User: How can a small helical binder cover the greasy side chains of a protein surface while satisfying the charged and polar groups among them? My target is a flowering-plant SKP1-like protein.

Target: MSTEAKKITLKSSDDELFEVDEVVALESETIKFLIEDKCADNPETVVPIPNVTSDILAKVIEYCKKHVEASAGGADKSATEKSLKDWDAEFVKVDQATLFDLILAANYLNIKNLLDLTCQCVADMIKGKSPEEIRRTFNITNDFTPEEEAEVRKENQWAFE

Starting binder: SRLEEMVEELEEMKRRGASREELREMAKKLMKEMVYYVLKYPEEVDFDELKEYLYKLADVVNNQ

Computed backbone of the complex, before any changes:
């Protein structure tokens, strides 16, 4: 097998193995550090990712692959950025549980653009929605205390004389 | 602020030795509560601040 990029094997928290190109894995500063620390004597070792399940790690790898591809394209930065932005928008069309898992994974793996994307997605998804709509969507069972409710009612106290 | 209290709740759990899995589940619950709080009290916390608090919760879970 000639011409293949160097491969790194990642192990998810639930013990699934993922073989990825090293350039894709290096989108994560955490994986980069682990490769340098664990692979000082053997670059073929398995790199464990203890905080990310296989389902979420697969999505992270998909994101990193797409962004590596976009960087390599290079010919028209404006068109490539628009296409990548559209792709990112589709990438985050996931349920809320997955979105929060991606936030935690992006933070752990120190993939800044993915972390920014996923946190912004949370902010965007709630814009224009009522608190009751979000409470039902996220299945939030804890409401405000009577003290917190009283603070909201004091809105008319903002008009000082 | 209430959001700072939520971060402190998770930090206290961590100091008391909660497992990483327990911290992850609590962090996800708190993320939902922060979203709800921002909608209920938009004058206190805006959406850009929400993003910063989401980062803080993730840091508590992931930093050793």
């Amino acid at each position: 097998m000639s011409t293949e990029a160097k491969k790194i094997t990642l192990k998810s928290s639930d013990d699934e193995l993922f073989e990825v190109d090293e350039v894709v894995a290096l989108e994560s500063e955490t994986i980069k550090f682990l490769i340098e620390d664990k692979c000082a004597d053997n670059p073929e070792t398995v790199v464990p990712i203890p905080n990310v399940t296989s389902d979420i790690l697969a999505k992270v790898i998909e994101y990193c692959k797409k962004h590596v591809e976009a960087s390599a394209g290079g010919a028209d930065k404006s068109a490539t950025e628009k296409s990548l932005k559209d792709w990112d928008a589709e990438f985050v069309k996931v349920d809320q549980a997955t979105l929060f898992d991606l936030i935690l994974a992006a933070n752990y793996l120190n993939i800044k653009n993915l972390l920014d994307l996923t946190c912004q997605c949370v902010a965007d998804m709630i814009k224009g929605k009522s608190p009751e709509e979000i409470r039902r969507t996220f299945n939030i069972t804890n409401d405000f205390t009577p003290e917190e409710e009283a603070e909201v009612r004091k809105e008319n106290q903002w008009a000082f004389e | 602020s209430r959001l700072e209290e939520m971060v402190e709740e998770l930090e206290e759990m961590k100091r008391r030795g909660a497992s990483r899995e327990e911290l992850r589940e609590m962090a996800k619950k708190l993320m939902k509560e922060m979203v709800y709080y921002v909608l209920k009290y938009p004058e206190e916390v805006d959406f850009d601040e929400l993003k910063e608090y989401l980062y803080k919760l993730a840091d508590v879970v992931n930093n050793q």

Advisor: It has to match shape and chemistry together, since burying a polar group without a partner costs energy. All structures and binding outcomes here are computational estimates, and none has been measured.

User: The binder's Ala58 rests against target Asn107. What happens to affinity with A58L?

Advisor: Predicted affinity falls sharply, and no reliable bound arrangement emerges. Leucine is probably too bulky here.

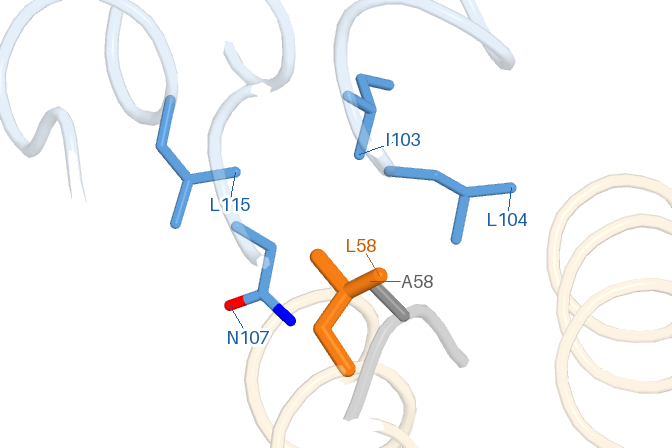
A58L, with the old side chain gray, the new one orange, and target Ile103, Leu104, Asn107 and Leu115 blue. These views use one predicted model apiece and draw its polar contacts as dashes; a bond that most other predictions lack is treated as absent in the text.

User: Arg20 hydrogen-bonds to target Asn51. Is the R20K mutant a stronger binder?

Advisor: No, it is predicted to bind about as well, so arginine stays. Lysine touches Asn51 without the hydrogen bond, suggesting that bond adds little.

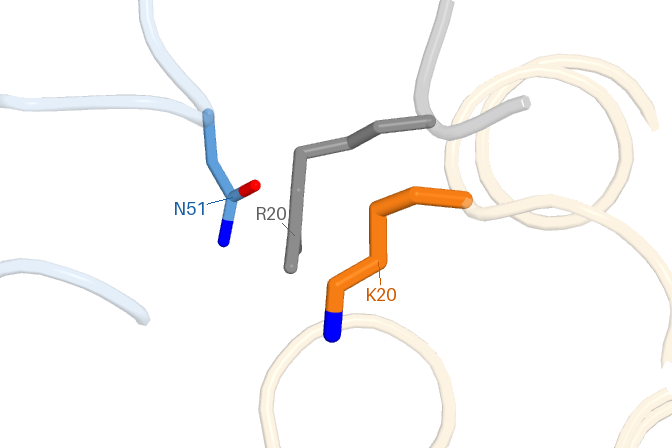
R20K beside target Asn51.

User: Leu54 contacts target Cys119 and Val122. True or false: L54V weakens binding.

Advisor: True, as modelled. Valine keeps Cys119 but trades Val122 for target Ile103, and neighbouring contacts shift. Leucine's reach seems useful.

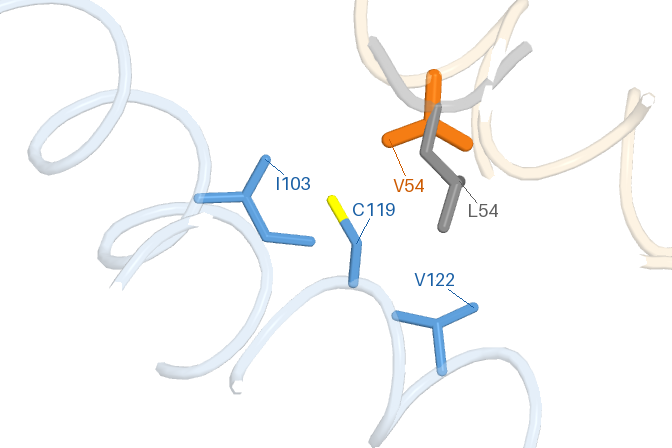
L54V among target Ile103, Cys119 and Val122.

User: Back at Ala58, beside target Asn107, does A58S make a better or worse binder?

Advisor: A worse one, by prediction. Serine still touches Asn107, so contacts don't explain it; its hydroxyl may be costly to bury.

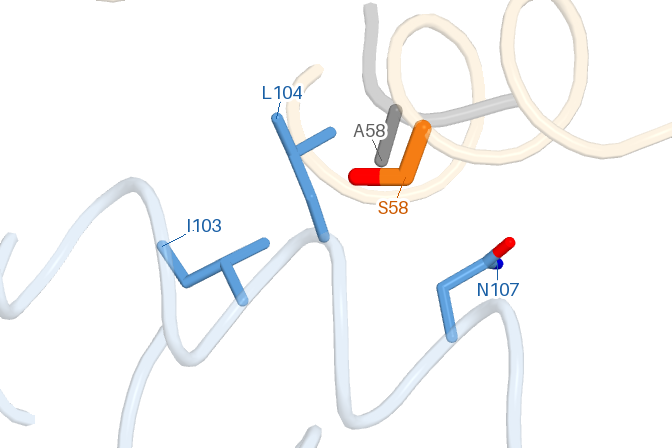
A58S near target Ile103, Leu104 and Asn107.

User: Lys32 lies against target Phe100, Phe138 and Ile140. Will binding be less tight after K32Y?

Advisor: Yes, it is expected to loosen. Tyrosine touches target Ile134 and Ile140 but neither phenylalanine, and the binder shifts. A flexible chain may fit better than a ring.

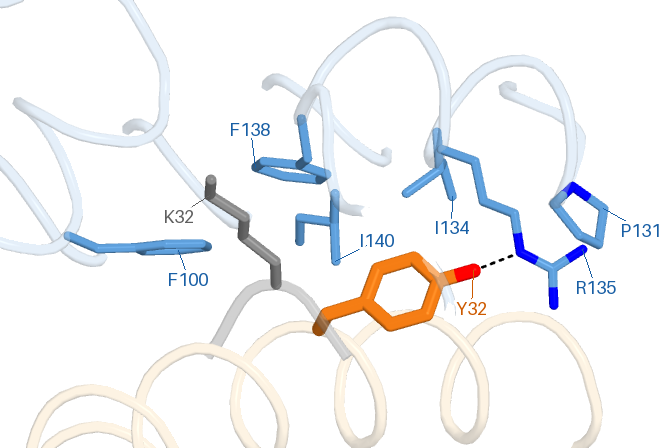
K32Y with target Phe100, Ile134, Phe138 and Ile140.

User: Tyr41, in a loop, has no steady partner; Asn62 hydrogen-bonds to the target's Asn107 and Leu104 backbone. What do Y41V and N62V together do to affinity?

Advisor: Computed affinity drops steeply, leaving no dependable placement. Losing the asparagine's hydrogen bonds is a plausible cause, but neither mutation is isolated.

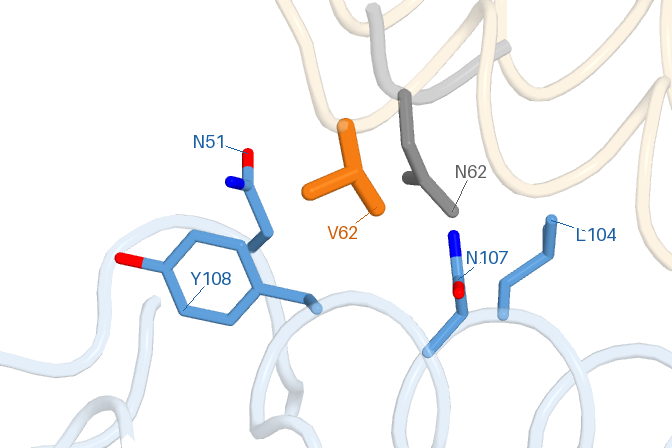
N62V near target Leu104, Asn107 and Tyr108.

User: Glu33, on the binder's second helix, makes no lasting target contact. Is the E33K mutant stronger?

Advisor: Yes, predicted to be much stronger, and it becomes the current lead. Lysine lies against target Phe144 and forms a salt bridge with Glu148. Removing a negative charge near this acidic patch probably helps.

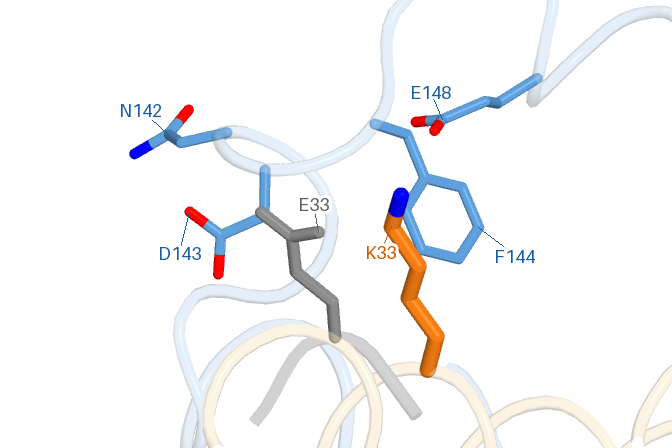
E33K with target Asp143, Phe144 and Glu148.

User: Phe47 touches target Ile126 and Lys127, while Asn62 bonds to target Asn51, Leu104 and Asn107. True or false: F47Y with N62K weakens the current lead.

Advisor: True, in the prediction. Tyr47 keeps both contacts, whereas Lys62 bonds instead to the target's Asn110 and Asn107 backbone. That rearrangement is the likelier cause, though unproven.

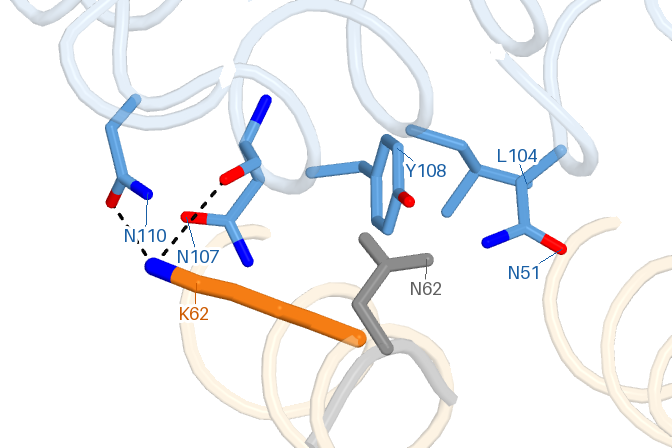
N62K among target Leu104, Asn107, Tyr108 and Asn110.

User: Tyr55 contacts target Leu115 and Cys119 and hydrogen-bonds to Asp116. Is Y55S better or worse?

Advisor: Neither; modelled binding stays comparable, and tyrosine is retained. Serine only grazes target Asn107 and Leu115, so the ring apparently contributes less than its contacts suggest.

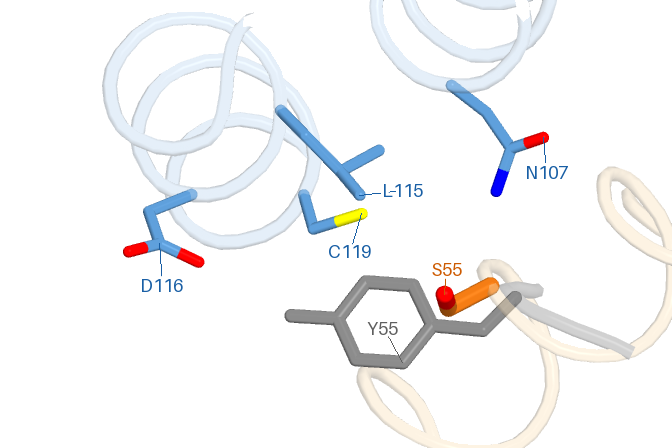
Y55S with target Asn107, Leu115, Asp116 and Cys119.

User: Arg20 still hydrogen-bonds to target Asn51. Will the target be held less tightly after R20Y?

Advisor: No, more tightly by prediction, and R20Y joins E33K in the current lead. Tyrosine rests on Asn51 and bonds to its backbone, while binder Arg24 and Asn62 lose their bonds to that residue. The stiffer side chain may suit this edge.

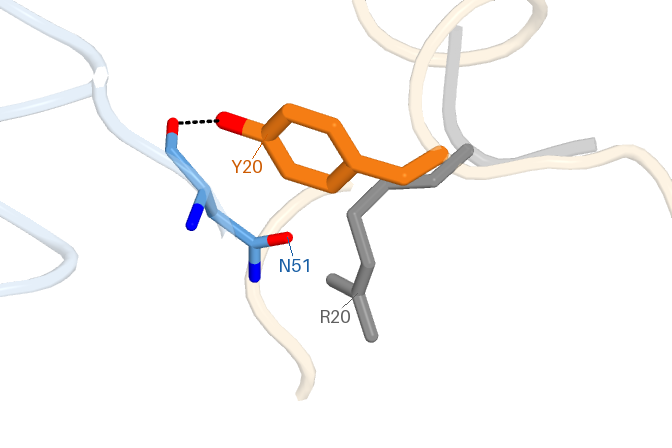
R20Y beside target Asn51.

User: Tyr20 holds target Asn51; Lys28 touches target Phe100 and pairs with Asp101. How does affinity respond to Y20R plus K28I?

Advisor: Predicted affinity falls a long way. Arg20 bonds to Asn51 again, and Ile28 keeps only Phe100. Losing the salt bridge probably compounds the loss of tyrosine.

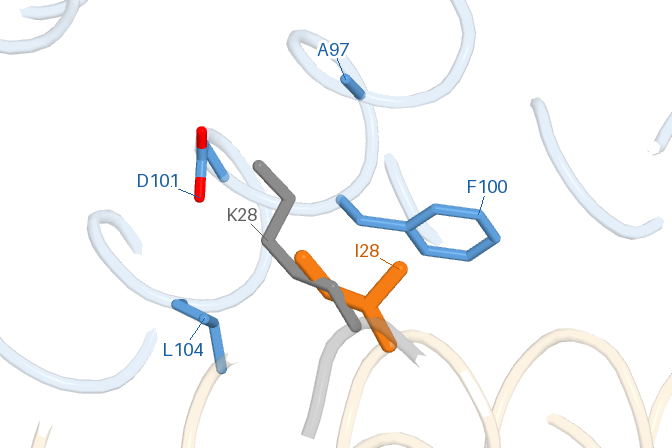
K28I near target Phe100, Asp101 and Leu104.

User: Phe47 meets target Ala123, Ile126 and Lys127. Is a mutant combining F47A with Y20K, at the Asn51 contact, stronger?

Advisor: No, computed binding is similar, and neither mutation is kept. Lys20 only brushes Asn51. Ala47 loses Ile126, but binder Val38 picks it up, perhaps compensating.

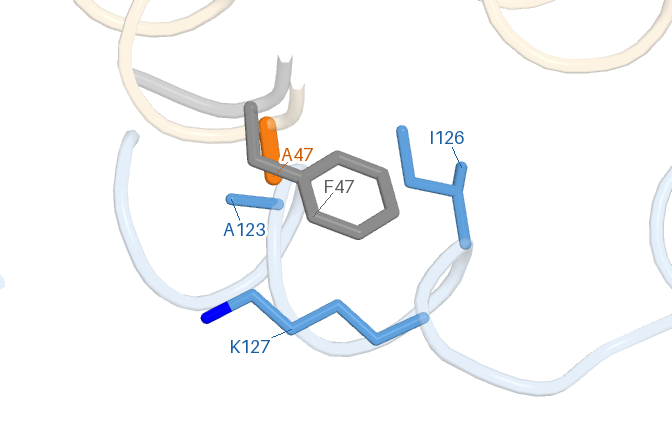
F47A with target Ala123, Ile126 and Lys127.

User: Arg24 pairs with target Asp101 and touches Leu104, one turn from Tyr20 on target Asn51. True or false: Y20L with R24D weakens binding.

Advisor: True, and severely in the prediction, which finds no convincing complex. Aspartate probably repels Asp101, although losing tyrosine may also matter.

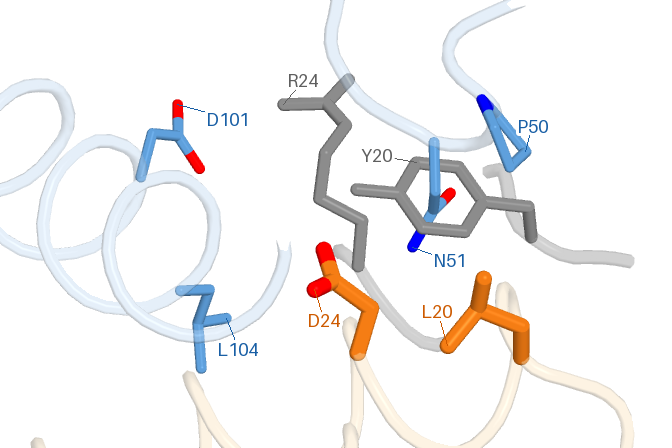
R24D and Y20L near target Pro50, Asn51, Asp101 and Leu104.

User: Tyr36 contacts target Pro131, Arg135 and Phe144. Does Y36L help or hurt?

Advisor: Neither; expected binding is comparable, so tyrosine stays. Leucine touches target Ile140, Asp143 and Phe144, apparently an even trade.

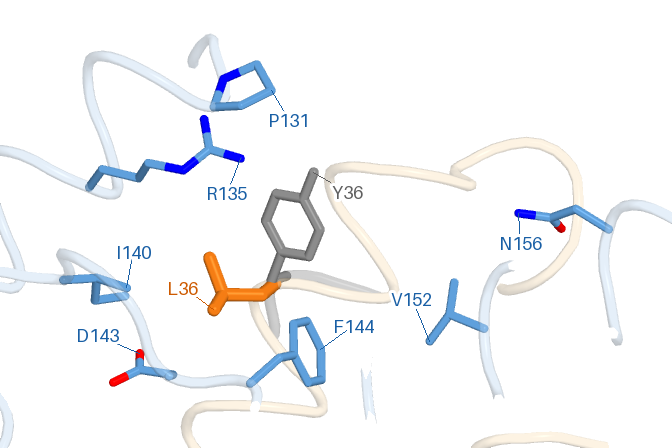
Y36L among target Pro131, Arg135, Ile140, Asp143 and Phe144.

User: Val35 sits against target Ile126 and Phe138. Will V35Y loosen binding?

Advisor: Yes, as modelled. Tyrosine keeps both partners, but the binder moves, and its Lys28 loses the salt bridge to target Asp101. The extra bulk probably displaces the helix.

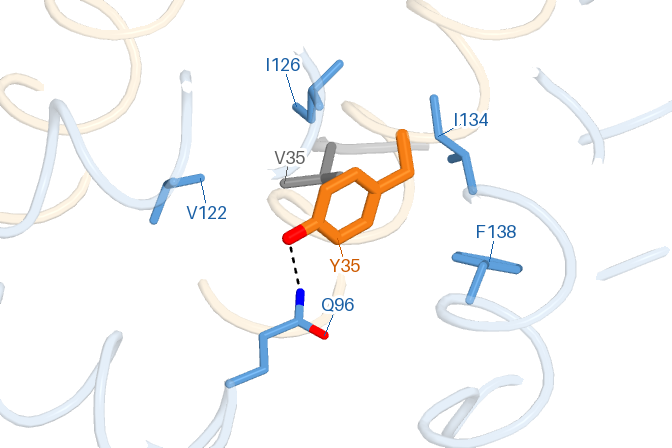
V35Y with target Ile126 and Phe138.

User: Ala58 neighbours target Asn107. What happens to affinity with A58V?

Advisor: Predicted affinity falls. Valine adds target Ile103 and Leu104, but binder Tyr20 and Lys28 lose interactions. Taken with leucine and serine, this suggests a spot for something both small and nonpolar.

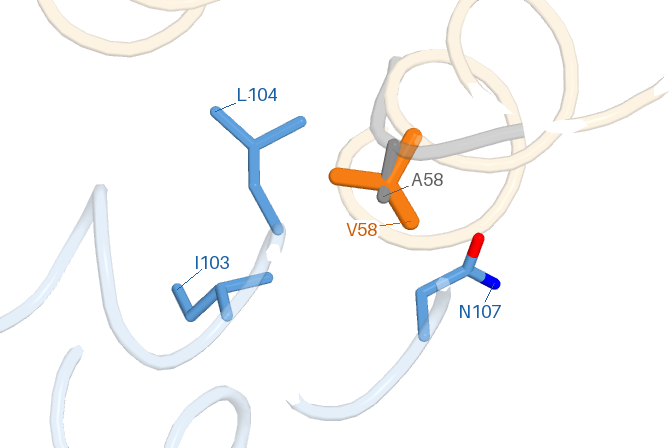
A58V against target Ile103, Leu104 and Asn107.

User: Lys33 engages target Asp143, Phe144 and Glu148. Is the K33M mutant stronger?

Advisor: No, it is predicted to bind about as well, and lysine stays. Methionine touches target Phe144 and Trp158 with no salt bridge. The earlier gain may therefore owe more to removing glutamate and covering Phe144 than to positive charge.

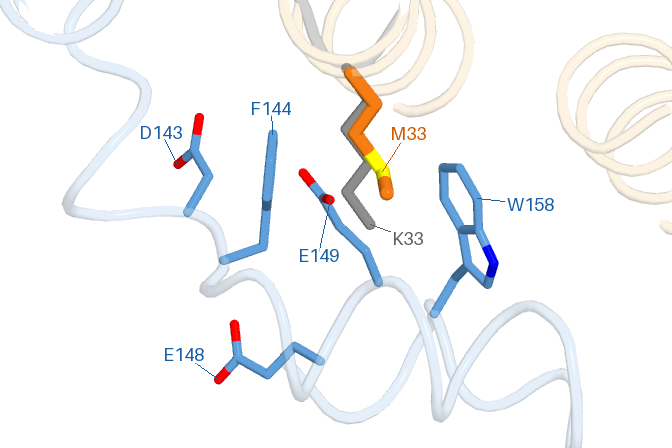
K33M with target Asp143, Phe144, Glu148 and Trp158.

User: Phe47 contacts target Ala123, Ile126 and Lys127; Tyr55 contacts target Leu115, Asp116 and Cys119. True or false: F47Y with Y55K weakens binding.

Advisor: False, predicted binding strengthens, and both enter the current lead. Tyr47 keeps Ile126 and Lys127. Lys55 keeps Leu115 and Cys119 and forms a salt bridge with Asp116, despite target Lys112 nearby. That pairing may explain the gain, but neither mutation appears alone.

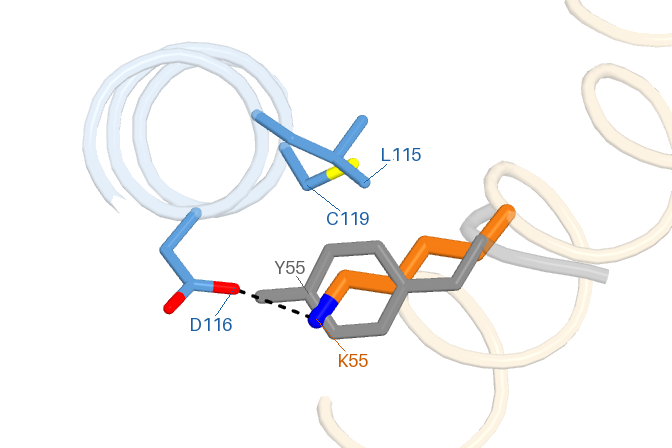
Y55K with target Leu115, Asp116 and Cys119.

User: Which design comes out best overall?

Advisor: The one carrying R20Y, E33K, F47Y and Y55K, predicted to bind far better than the start, with a confidently modelled interface.

Final binder: SRLEEMVEELEEMKRRGASYEELREMAKKLMKKMVYYVLKYPEEVDYDELKEYLKKLADVVNNQ

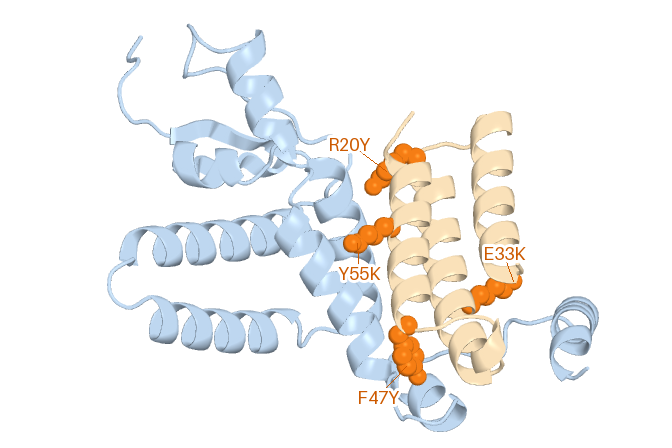
The final complex, with the target pale blue, the binder pale orange and the mutated side chains as orange spheres.

User: What does this target want from a binder?

Advisor: The predictions favor a nonpolar core on the binder's second and third helices: Met31, Val35, Leu39 and Leu54, with the flexible chain of Lys32, covering target Phe100, Leu104, Val122, Ile126 and Phe138.

Around it, they favor complementing the target's acids, with Arg24 and Lys28 facing Asp101, lysine or methionine at 33 near Phe144 and Glu148, and Lys55 facing Asp116, at least alongside binder Tyr47. Binder Tyr20 and Asn62 supply hydrogen bonds at the edge, while positions 36 and 55 tolerate losing their rings.

They disfavor acidic side chains facing those acids, tyrosine at 32 or 35, shortening Leu54, and adding bulk or polarity at Ala58. Replacing Arg24, Lys28 or Asn62 also looks risky, though that evidence comes only from paired mutations.